# Fitting a nanobody to the strands of UPF0250 protein Q91_1753

This site on Q91_1753, a UPF0250 protein from Gammaproteobacteria, posed a mixed chemical problem. Its strands carried greasy methionines and leucines beside charged lysines, so a binder had to cover hydrophobic surface while satisfying nearby charges and backbone groups. All structures and binding outcomes here were computed, not measured.

Target: MTDNPDDQHNALMDYPCEFTIKTMGLSNIEFDVIVVEIVRRHAPDLSENAVSSKFSKSKKYVSVSITLTAQNKQQMDAIYQDLTDCEHVLMSL

Starting nanobody: EVQLVESGGGVVQPGRSLRLSCAASGFTIEDYSMHWVRQAPGKGLEWIGNIFLDDDTNYNPSLKSLVTISRDDSTNTLYLQMNSLRAEDTAIYYCARAEEKEVGPFPPYFDSWGKGTLVTVSS

The predicted pose of the binder on its target:
């Protein structure tokens, strides 16, 4: 897993820091609502301006990116654990 | 049956550009993260980059300025554009399909590979 830049980048970060979480899921559900709900469990002051989304060309998939001020590793680990546990999250980066 | 067939390899002069193709059958490439990987003679596998479900790309930092990955969903084909080719870019180039769902951080497991296409950069 030394080839995975996300783990190496997280290990080198000084908290608090600005971090962008990117997720992907099907566009025929309210994927943005699902992801935002998960992130707000651990970052309740998340603004709507922190959230952006992009459809794939075919519009079958959507990616949702959330930029937050990450307070510590425990917060980020909890967010990624909940994203991993969510059946609708096909990929989290 | 899942098949990946690379093409477009051959002998090219240093400094030139080349575009490789990967024709996919038995699945829809837009539903998967698709990757390019190469193997130079006597060397291990080197990851080049990928294209995600949302069409964003990610590249090996050492190759980032030299390569571009794209796909054409209407022809179910993945492309690798390579520019400013050097002798060290001589390799067999493979396309690969990642598992449908990835849990946790990158990297994925590849469940299908092509047979590869040879690129030789030589004067």
């Amino acid at each position: 897993m030394t080839d995975n830049p996300d783990d190496q980048h997280n290990a080198l970060m000084d908290y608090p820091c600005e971090f962008t979480i990117k997720t992907m899921g099907l566009s025929n559900i309210e994927f943005d609502v699902i992801v935002v709900e998960i992130v707000r469990r651990h970052a309740p002051d998340l603004s709507e301006n922190a959230v952006s989304s992009k459809f794939s060309k075919s519009k079958k998939y959507v990616s949702v990116s959330i930029t937050l001020t990450a307070q510590n590793k425990q917060q980020m680990d909890a967010i990624y654990q909940d994203l991993t546990d969510c059946e609708h999250v096909l990929m989290s980066l | 049956e899942v098949q990946l067939v690379e093409s477009g390899g051959g002998v090219v002069q240093p400094g030139r550009s080349l575009r490789l193709s990967c024709a996919a059958s038995g699945f829809t490439i837009e539903d998967y993260s698709m990757h390019w990987v190469r193997q130079a003679p006597g060397k291990g596998l080197e990851w080049i980059g990928n294209i995600f479900l949302d069409d964003d790309t990610n590249y090996n930092p050492s190759l980032k300025s030299l390569v571009t990955i794209s796909r054409d969903d209407s022809t179910n084909t993945l492309y690798l554009q390579m520019n400013s080719l050097r002798a060290e870019d001589t390799a067999i180039y493979y396309c690969a399909r990642a598992e449908e769902k990835e849990v946790g951080p990158f990297p994925p497991y590849f469940d299908s590979w092509g047979k590869g296409t040879l690129v030789t950069v030589s004067s």

Numbering is sequential along each chain, without an antibody scheme. Initially, the binder's CDR1 met target Ser58, Lys60 and Tyr61, CDR2 covered target Lys22 and Met24, and CDR3 ran alongside target Leu90. Each design was made from the parent sequence, the best one so far.

## Glutamate 30 to serine, aspartate 54 to threonine

For this variant, predicted binding strength shrank sharply, and no reliable pose emerged. Binder Glu30 had hydrogen-bonded to target Ser58, while binder Asp54 had formed a salt bridge with target Lys22 and hydrogen-bonded to target Ser63. Losing that charge pair was a plausible cause.

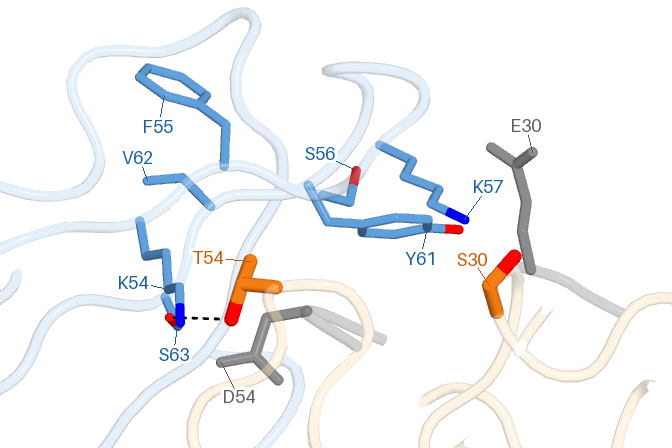
Aspartate 54 to threonine and glutamate 30 to serine, old side chains gray and new orange, with target residues including Tyr61 and Ser63 blue. Here and below, any dashes link polar atoms that lie close in one sampled model; the text counts only contacts that most of the models share.

## Lysine 101 to tryptophan, valine 103 to asparagine, proline 105 to tyrosine, phenylalanine 106 to histidine

As far as predicted binding went, these CDR3 swaps were severely detrimental. Binder Lys101 had hydrogen-bonded to the backbone of target Cys86 and Val89, and binder Val103 had rested against target Thr84. The other positions only grazed the target, making them weaker suspects, though the variant could not be placed confidently.

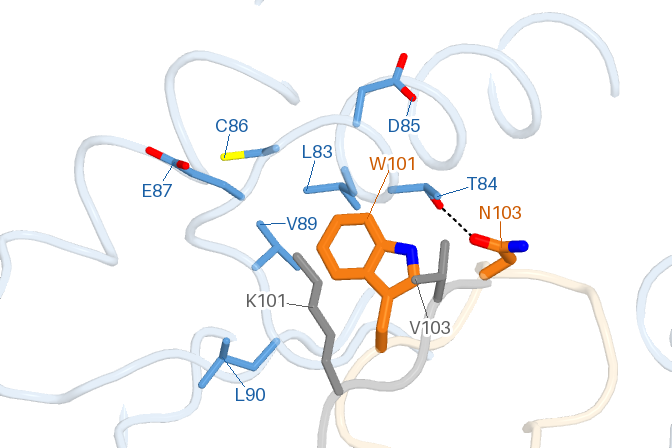
Lysine 101 to tryptophan and valine 103 to asparagine, with target Thr84, Cys86 and Val89.

## Phenylalanine 52 to tyrosine, tyrosine 109 to isoleucine

The predicted effect was favorable, and this design became the parent sequence. In CDR2, Tyr52 kept an aromatic ring against target Met24, Met91 and Leu93, while its neighbor Leu53 gained contact with target Leu90. CDR3 position 109 made no lasting contact either way. Neither swap could be credited alone.

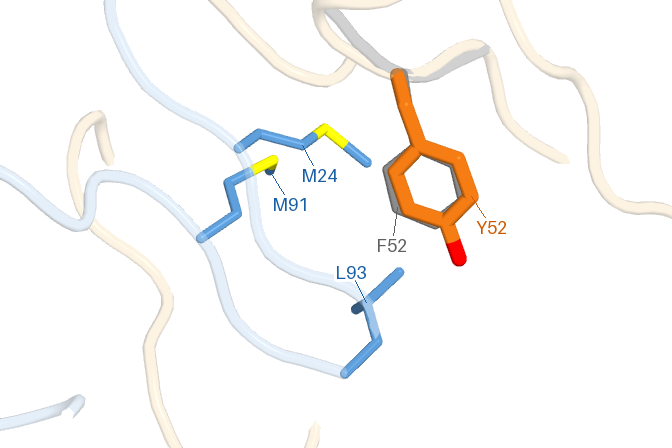
Phenylalanine 52 to tyrosine, with target Met24, Met91 and Leu93.

## Tyrosine 52 to glutamine, aspartate 55 to serine

Modelled binding weakened greatly, leaving no dependable pose. Glutamine removed the ring from the target's methionine-rich patch, probably a poor exchange on so greasy a surface. However, binder Asp55 had hydrogen-bonded to the backbone of target Lys57 and may also have mattered.

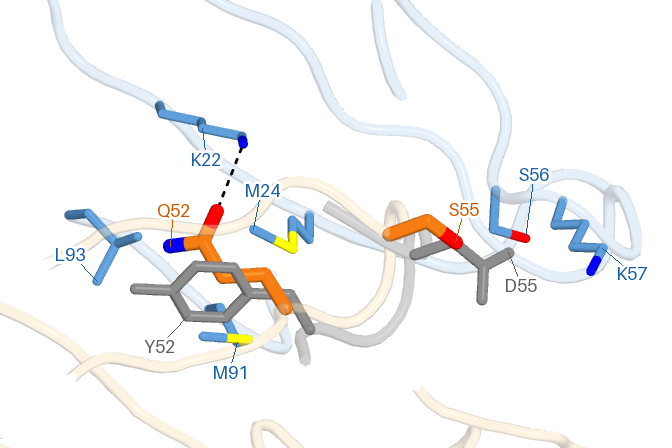
Tyrosine 52 to glutamine and aspartate 55 to serine, with target Met24, Lys57 and Met91.

## Serine 33 to aspartate, tyrosine 52 to serine, aspartate 54 to tyrosine, aspartate 55 to glutamate

For predicted binding, this set was very harmful, and the pose was unresolved. Binder Ser33 had merely brushed target Met91. The likelier damage lay in CDR2, which lost both its ring at 52 and the charge at 54 facing target Lys22.

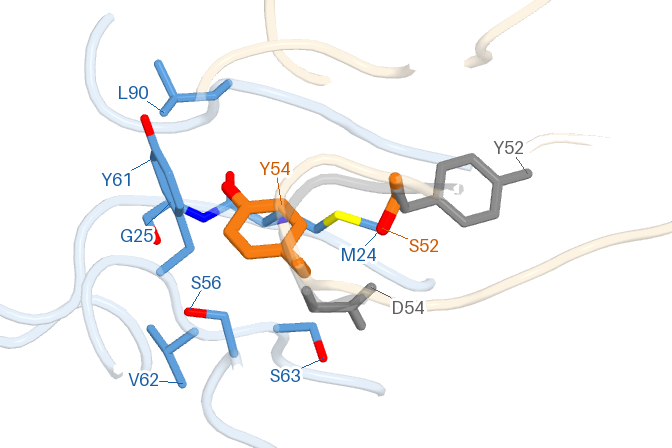
Aspartate 54 to tyrosine and tyrosine 52 to serine, overlaid on the parent pose, with target Met24, Tyr61 and Ser63.

## Tyrosine 52 to phenylalanine, aspartate 56 to threonine, glutamate 100 to aspartate, glutamate 102 to serine

The computed effect on binding was unfavorable. Binder positions 52 and 100 kept their contacts. Binder Thr56 still touched target Lys22 and Lys54, but without salt bridges, and the short binder Ser102 lost packing against target Met91 and backbone pairing with target Leu90. Either loss could have contributed.

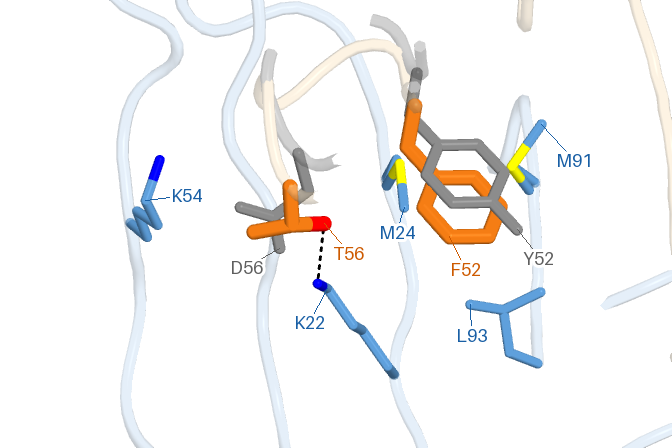
Tyrosine 52 to phenylalanine and aspartate 56 to threonine, with target Lys22, Met24 and Lys54.

## Leucine 53 to glutamine, aspartate 56 to threonine

Predicted binding strength fell. Binder Leu53 had lain against target Tyr61, Leu90 and Met91; glutamine kept only the tyrosine among these and picked up target Met24, perhaps too polar for the original niche. Threonine again gave up the salt bridges, and backbone hydrogen bonds to target Lys54 and Ser92 disappeared.

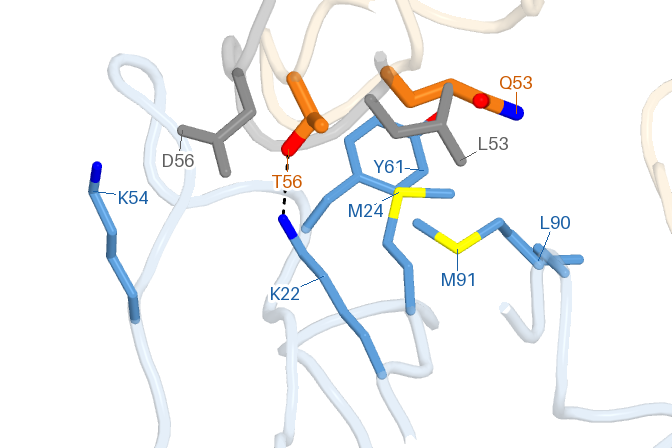
Leucine 53 to glutamine and aspartate 56 to threonine, with target Lys22, Tyr61 and Leu90.

## Leucine 53 to tyrosine, aspartate 56 to tyrosine, glutamate 102 to tryptophan, valine 103 to serine

These swaps were strongly detrimental to modelled binding. Large rings replaced residues engaging target Tyr61, Lys22 and Met91, while serine removed a hydrophobic partner of target Thr84. Crowding was possible, but there was no trustworthy pose to show it.

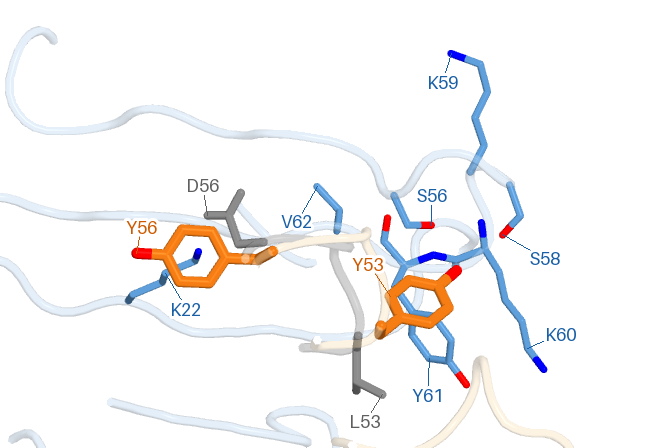
Leucine 53 and aspartate 56 to tyrosine, overlaid on the parent pose, with target Lys22 and Tyr61.

## Glutamate 99 to alanine, glutamate 100 to arginine

The effect on predicted binding was favorable, and both CDR3 swaps entered the parent sequence. Binder Glu100 had skimmed target Leu90, whereas the longer arginine hydrogen-bonded to target Tyr61. Binder Lys101 also gained a hydrogen bond to the backbone of target Thr84. Position 99 had no stable contact, though removing its charge may have helped.

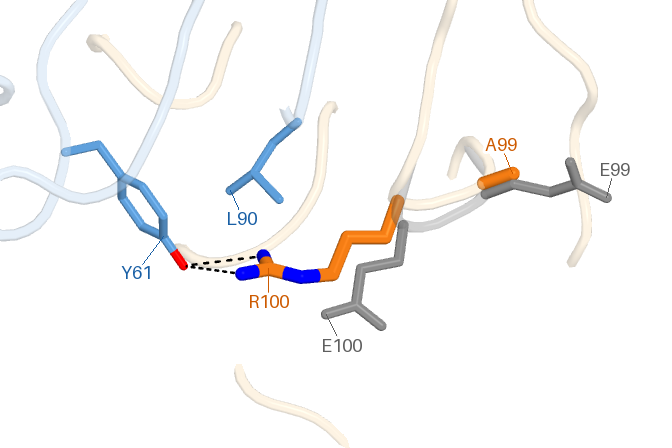
Glutamate 100 to arginine and glutamate 99 to alanine, with target Tyr61 and Leu90.

## Threonine 28 to aspartate, aspartate 56 to serine, lysine 101 to arginine, glutamate 102 to glutamine

Predicted binding strength grew, and all these swaps were carried forward. Binder Arg101 and Gln102 preserved their predecessors' hydrogen bonds to the target backbone, while binder Val103 gained packing against target Val89 and Met91. That packing perhaps outweighed the losses: binder Ser56 traded salt bridges for a hydrogen bond to target Lys22, and binder Gly104 lost backbone pairing with target Ser92. CDR1 position 28 remained without steady contact.

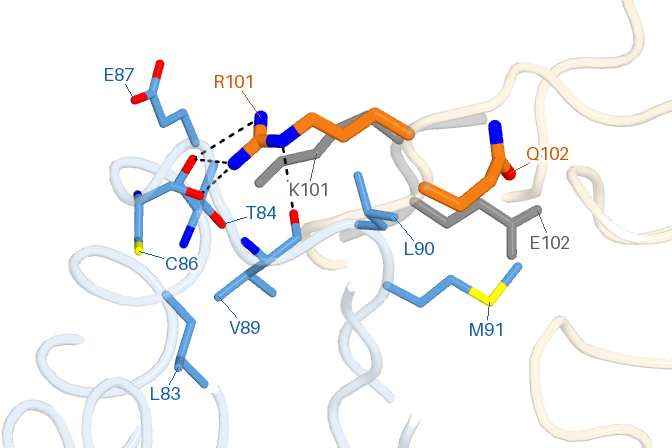
Lysine 101 to arginine and glutamate 102 to glutamine, with target Thr84, Val89 and Leu90.

## Serine 56 to tryptophan, arginine 101 to phenylalanine, glutamine 102 to aspartate, valine 103 to serine

As for computed binding, this combination was highly damaging and gave no credible pose. Phenylalanine could not donate arginine's hydrogen bonds to the target backbone, and serine offered little to replace valine's packing. Bulk near target Lys22 may have added to the cost.

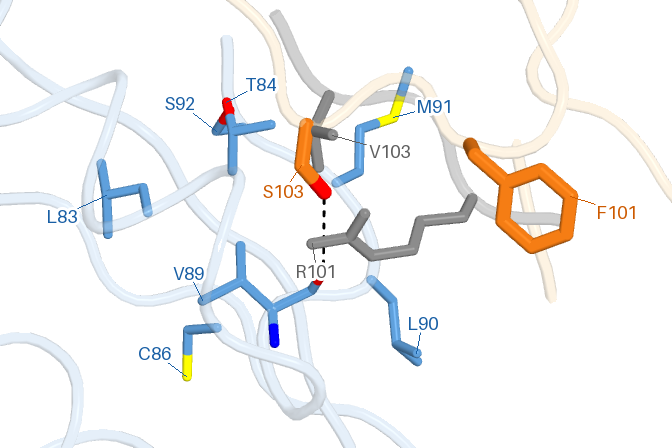
Valine 103 to serine and arginine 101 to phenylalanine, with target Thr84, Val89 and Met91.

## Serine 56 to aspartate, glycine 104 to threonine

The predicted effect was unfavorable. Binder Asp56 restored salt bridges to target Lys22 and Lys54, but Thr104 lost glycine's hydrogen bond to target Ser92, whose backbone partner shifted from binder Gln102 to Val103. A branched side chain at 104 may have distorted the loop.

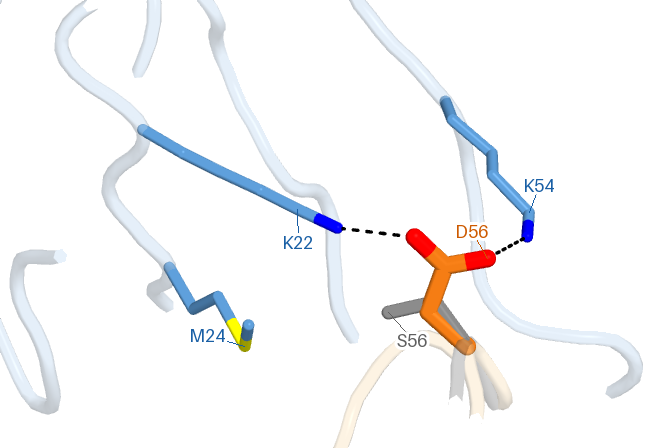
Serine 56 to aspartate, with target Lys22, Met24 and Lys54.

## Arginine 101 to tyrosine, glutamine 102 to leucine

Expected binding strength declined. Binder Tyr101 lost the hydrogen bonds to the backbone of target Thr84, Cys86 and Val89. Binder Leu102 touched target Met91 but no longer paired with target Leu90 and Ser92. Hydrophobic contact apparently did not repay the lost polar network.

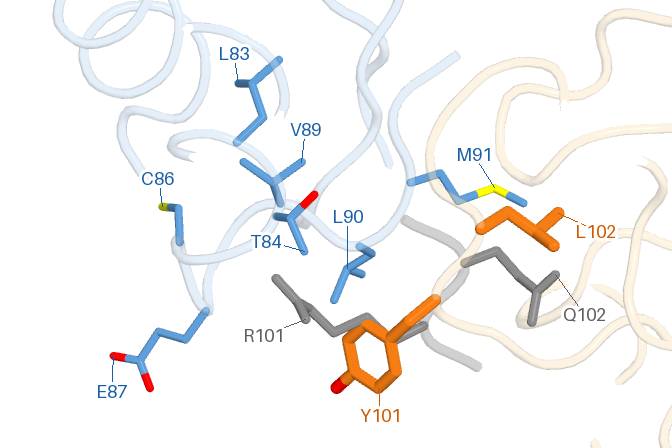
Arginine 101 to tyrosine and glutamine 102 to leucine, with target Cys86, Leu90 and Met91.

## Tyrosine 52 to tryptophan, arginine 101 to lysine

This pair was detrimental to predicted binding, and the pose changed. Binder Lys101 retained the bonds to the target backbone, while binder Trp52 left target Met24 and reached target Lys22, Thr23, Ser63 and Ser92. Since lysine had served earlier parents, the larger ring seemed the likelier cause.

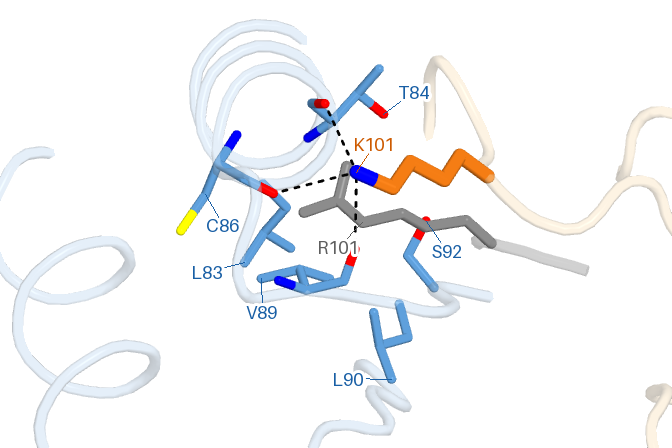
Arginine 101 to lysine, with the old binder overlaid on the new pose beside target Thr84, Cys86 and Val89.

## Aspartate 54 to tryptophan, valine 103 to threonine

The modelled effect on binding was very unfavorable, with placement left uncertain. Tryptophan put a bulky neutral ring where a small acid had fitted among target Lys22, Met24 and Ser63. Threonine kept valine's shape but added polarity at a packing position, probably the milder disturbance.

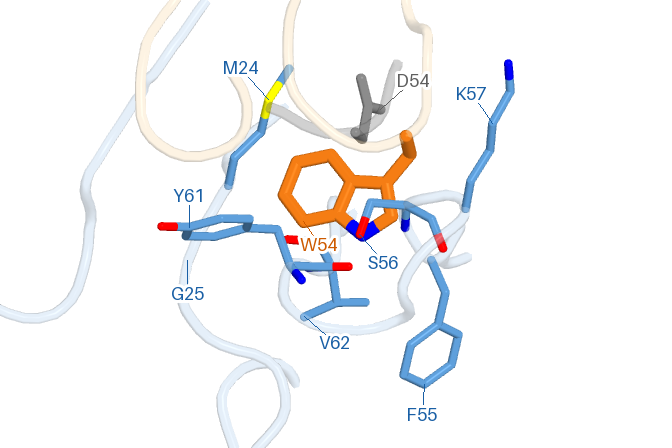
Aspartate 54 to tryptophan, overlaid on the parent pose, with target Met24 and Tyr61.

## Glutamate 30 to valine, aspartate 54 to histidine, aspartate 55 to tryptophan, glutamine 102 to isoleucine

Predicted binding strength dropped steeply, without a convincing pose. The swaps removed acids that had engaged target Ser58, Lys22 and Lys57, and altered the residue paired with target Leu90. As with every replacement of binder Asp54, accompanying changes obscured its share.

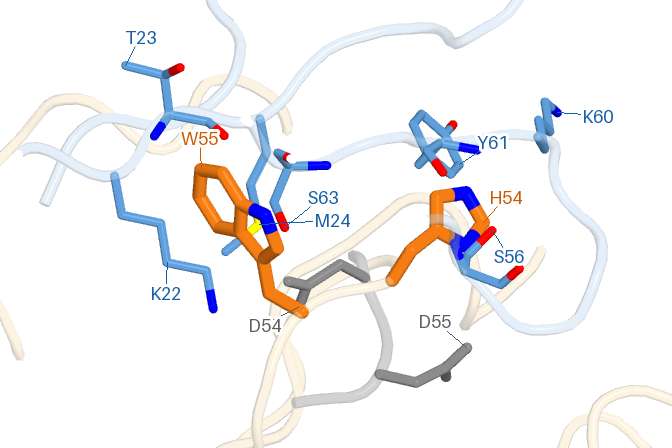
Aspartate 54 to histidine and aspartate 55 to tryptophan, overlaid on the parent pose, with target Lys22 and Ser63.

## Serine 56 to isoleucine, glutamine 102 to glycine

For computed binding, these swaps were severely detrimental, and no pose was well supported. Isoleucine lacked serine's hydroxyl for bonding to target Lys22, while glycine may have loosened the CDR3 backbone that had paired with target Leu90 and Ser92.

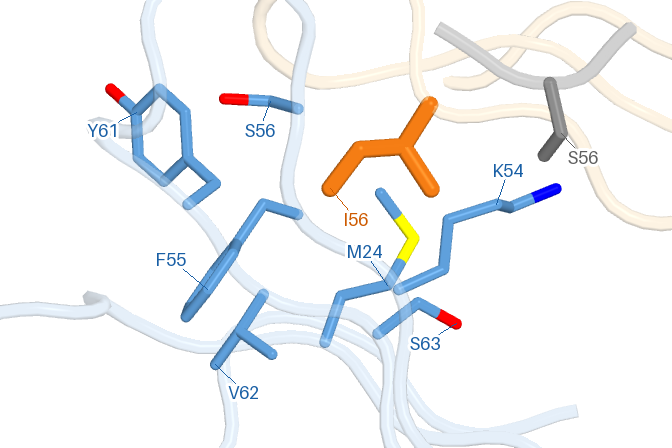
Serine 56 to isoleucine, with target Met24, Lys54 and Ser63.

## What this target wants from a binder

The best design came from the set of swaps at 28, 56, 101 and 102, and was predicted to bind far better than the start. Its new residues were Asp28, Tyr52, Ser56, Ala99, Arg100, Arg101, Gln102 and Ile109, and its interface was confidently modelled.

Final nanobody: EVQLVESGGGVVQPGRSLRLSCAASGFDIEDYSMHWVRQAPGKGLEWIGNIYLDDSTNYNPSLKSLVTISRDDSTNTLYLQMNSLRAEDTAIYYCARAARRQVGPFPPIFDSWGKGTLVTVSS

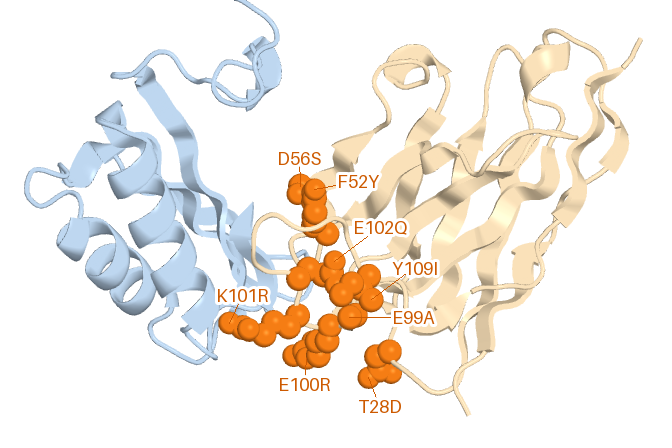
The final complex, target pale blue and binder pale orange, with side chains changed from the start as orange spheres.

In CDR2, the predictions favored Tyr52 and Leu53 against the target's hydrophobic patch, compact acidic Asp54 beside target Lys22, Asp55 at the target backbone, and serine or aspartate at 56. In CDR1, Glu30 and the unvaried Asp31 held target Ser58, Lys60 and Tyr61. In CDR3, they favored Arg100 at target Tyr61, a long cationic donor at 101, glutamine or glutamate at 102 with its backbone paired to the target strand, then hydrophobic Val103 and Gly104.

The predictions disfavored replacing Asp54, removing or enlarging the ring at 52, placing large hydrophobic groups at 56 or aromatics at 101, and disturbing CDR3's backbone pairing. Because swaps always came in groups, each positional preference remained an inference.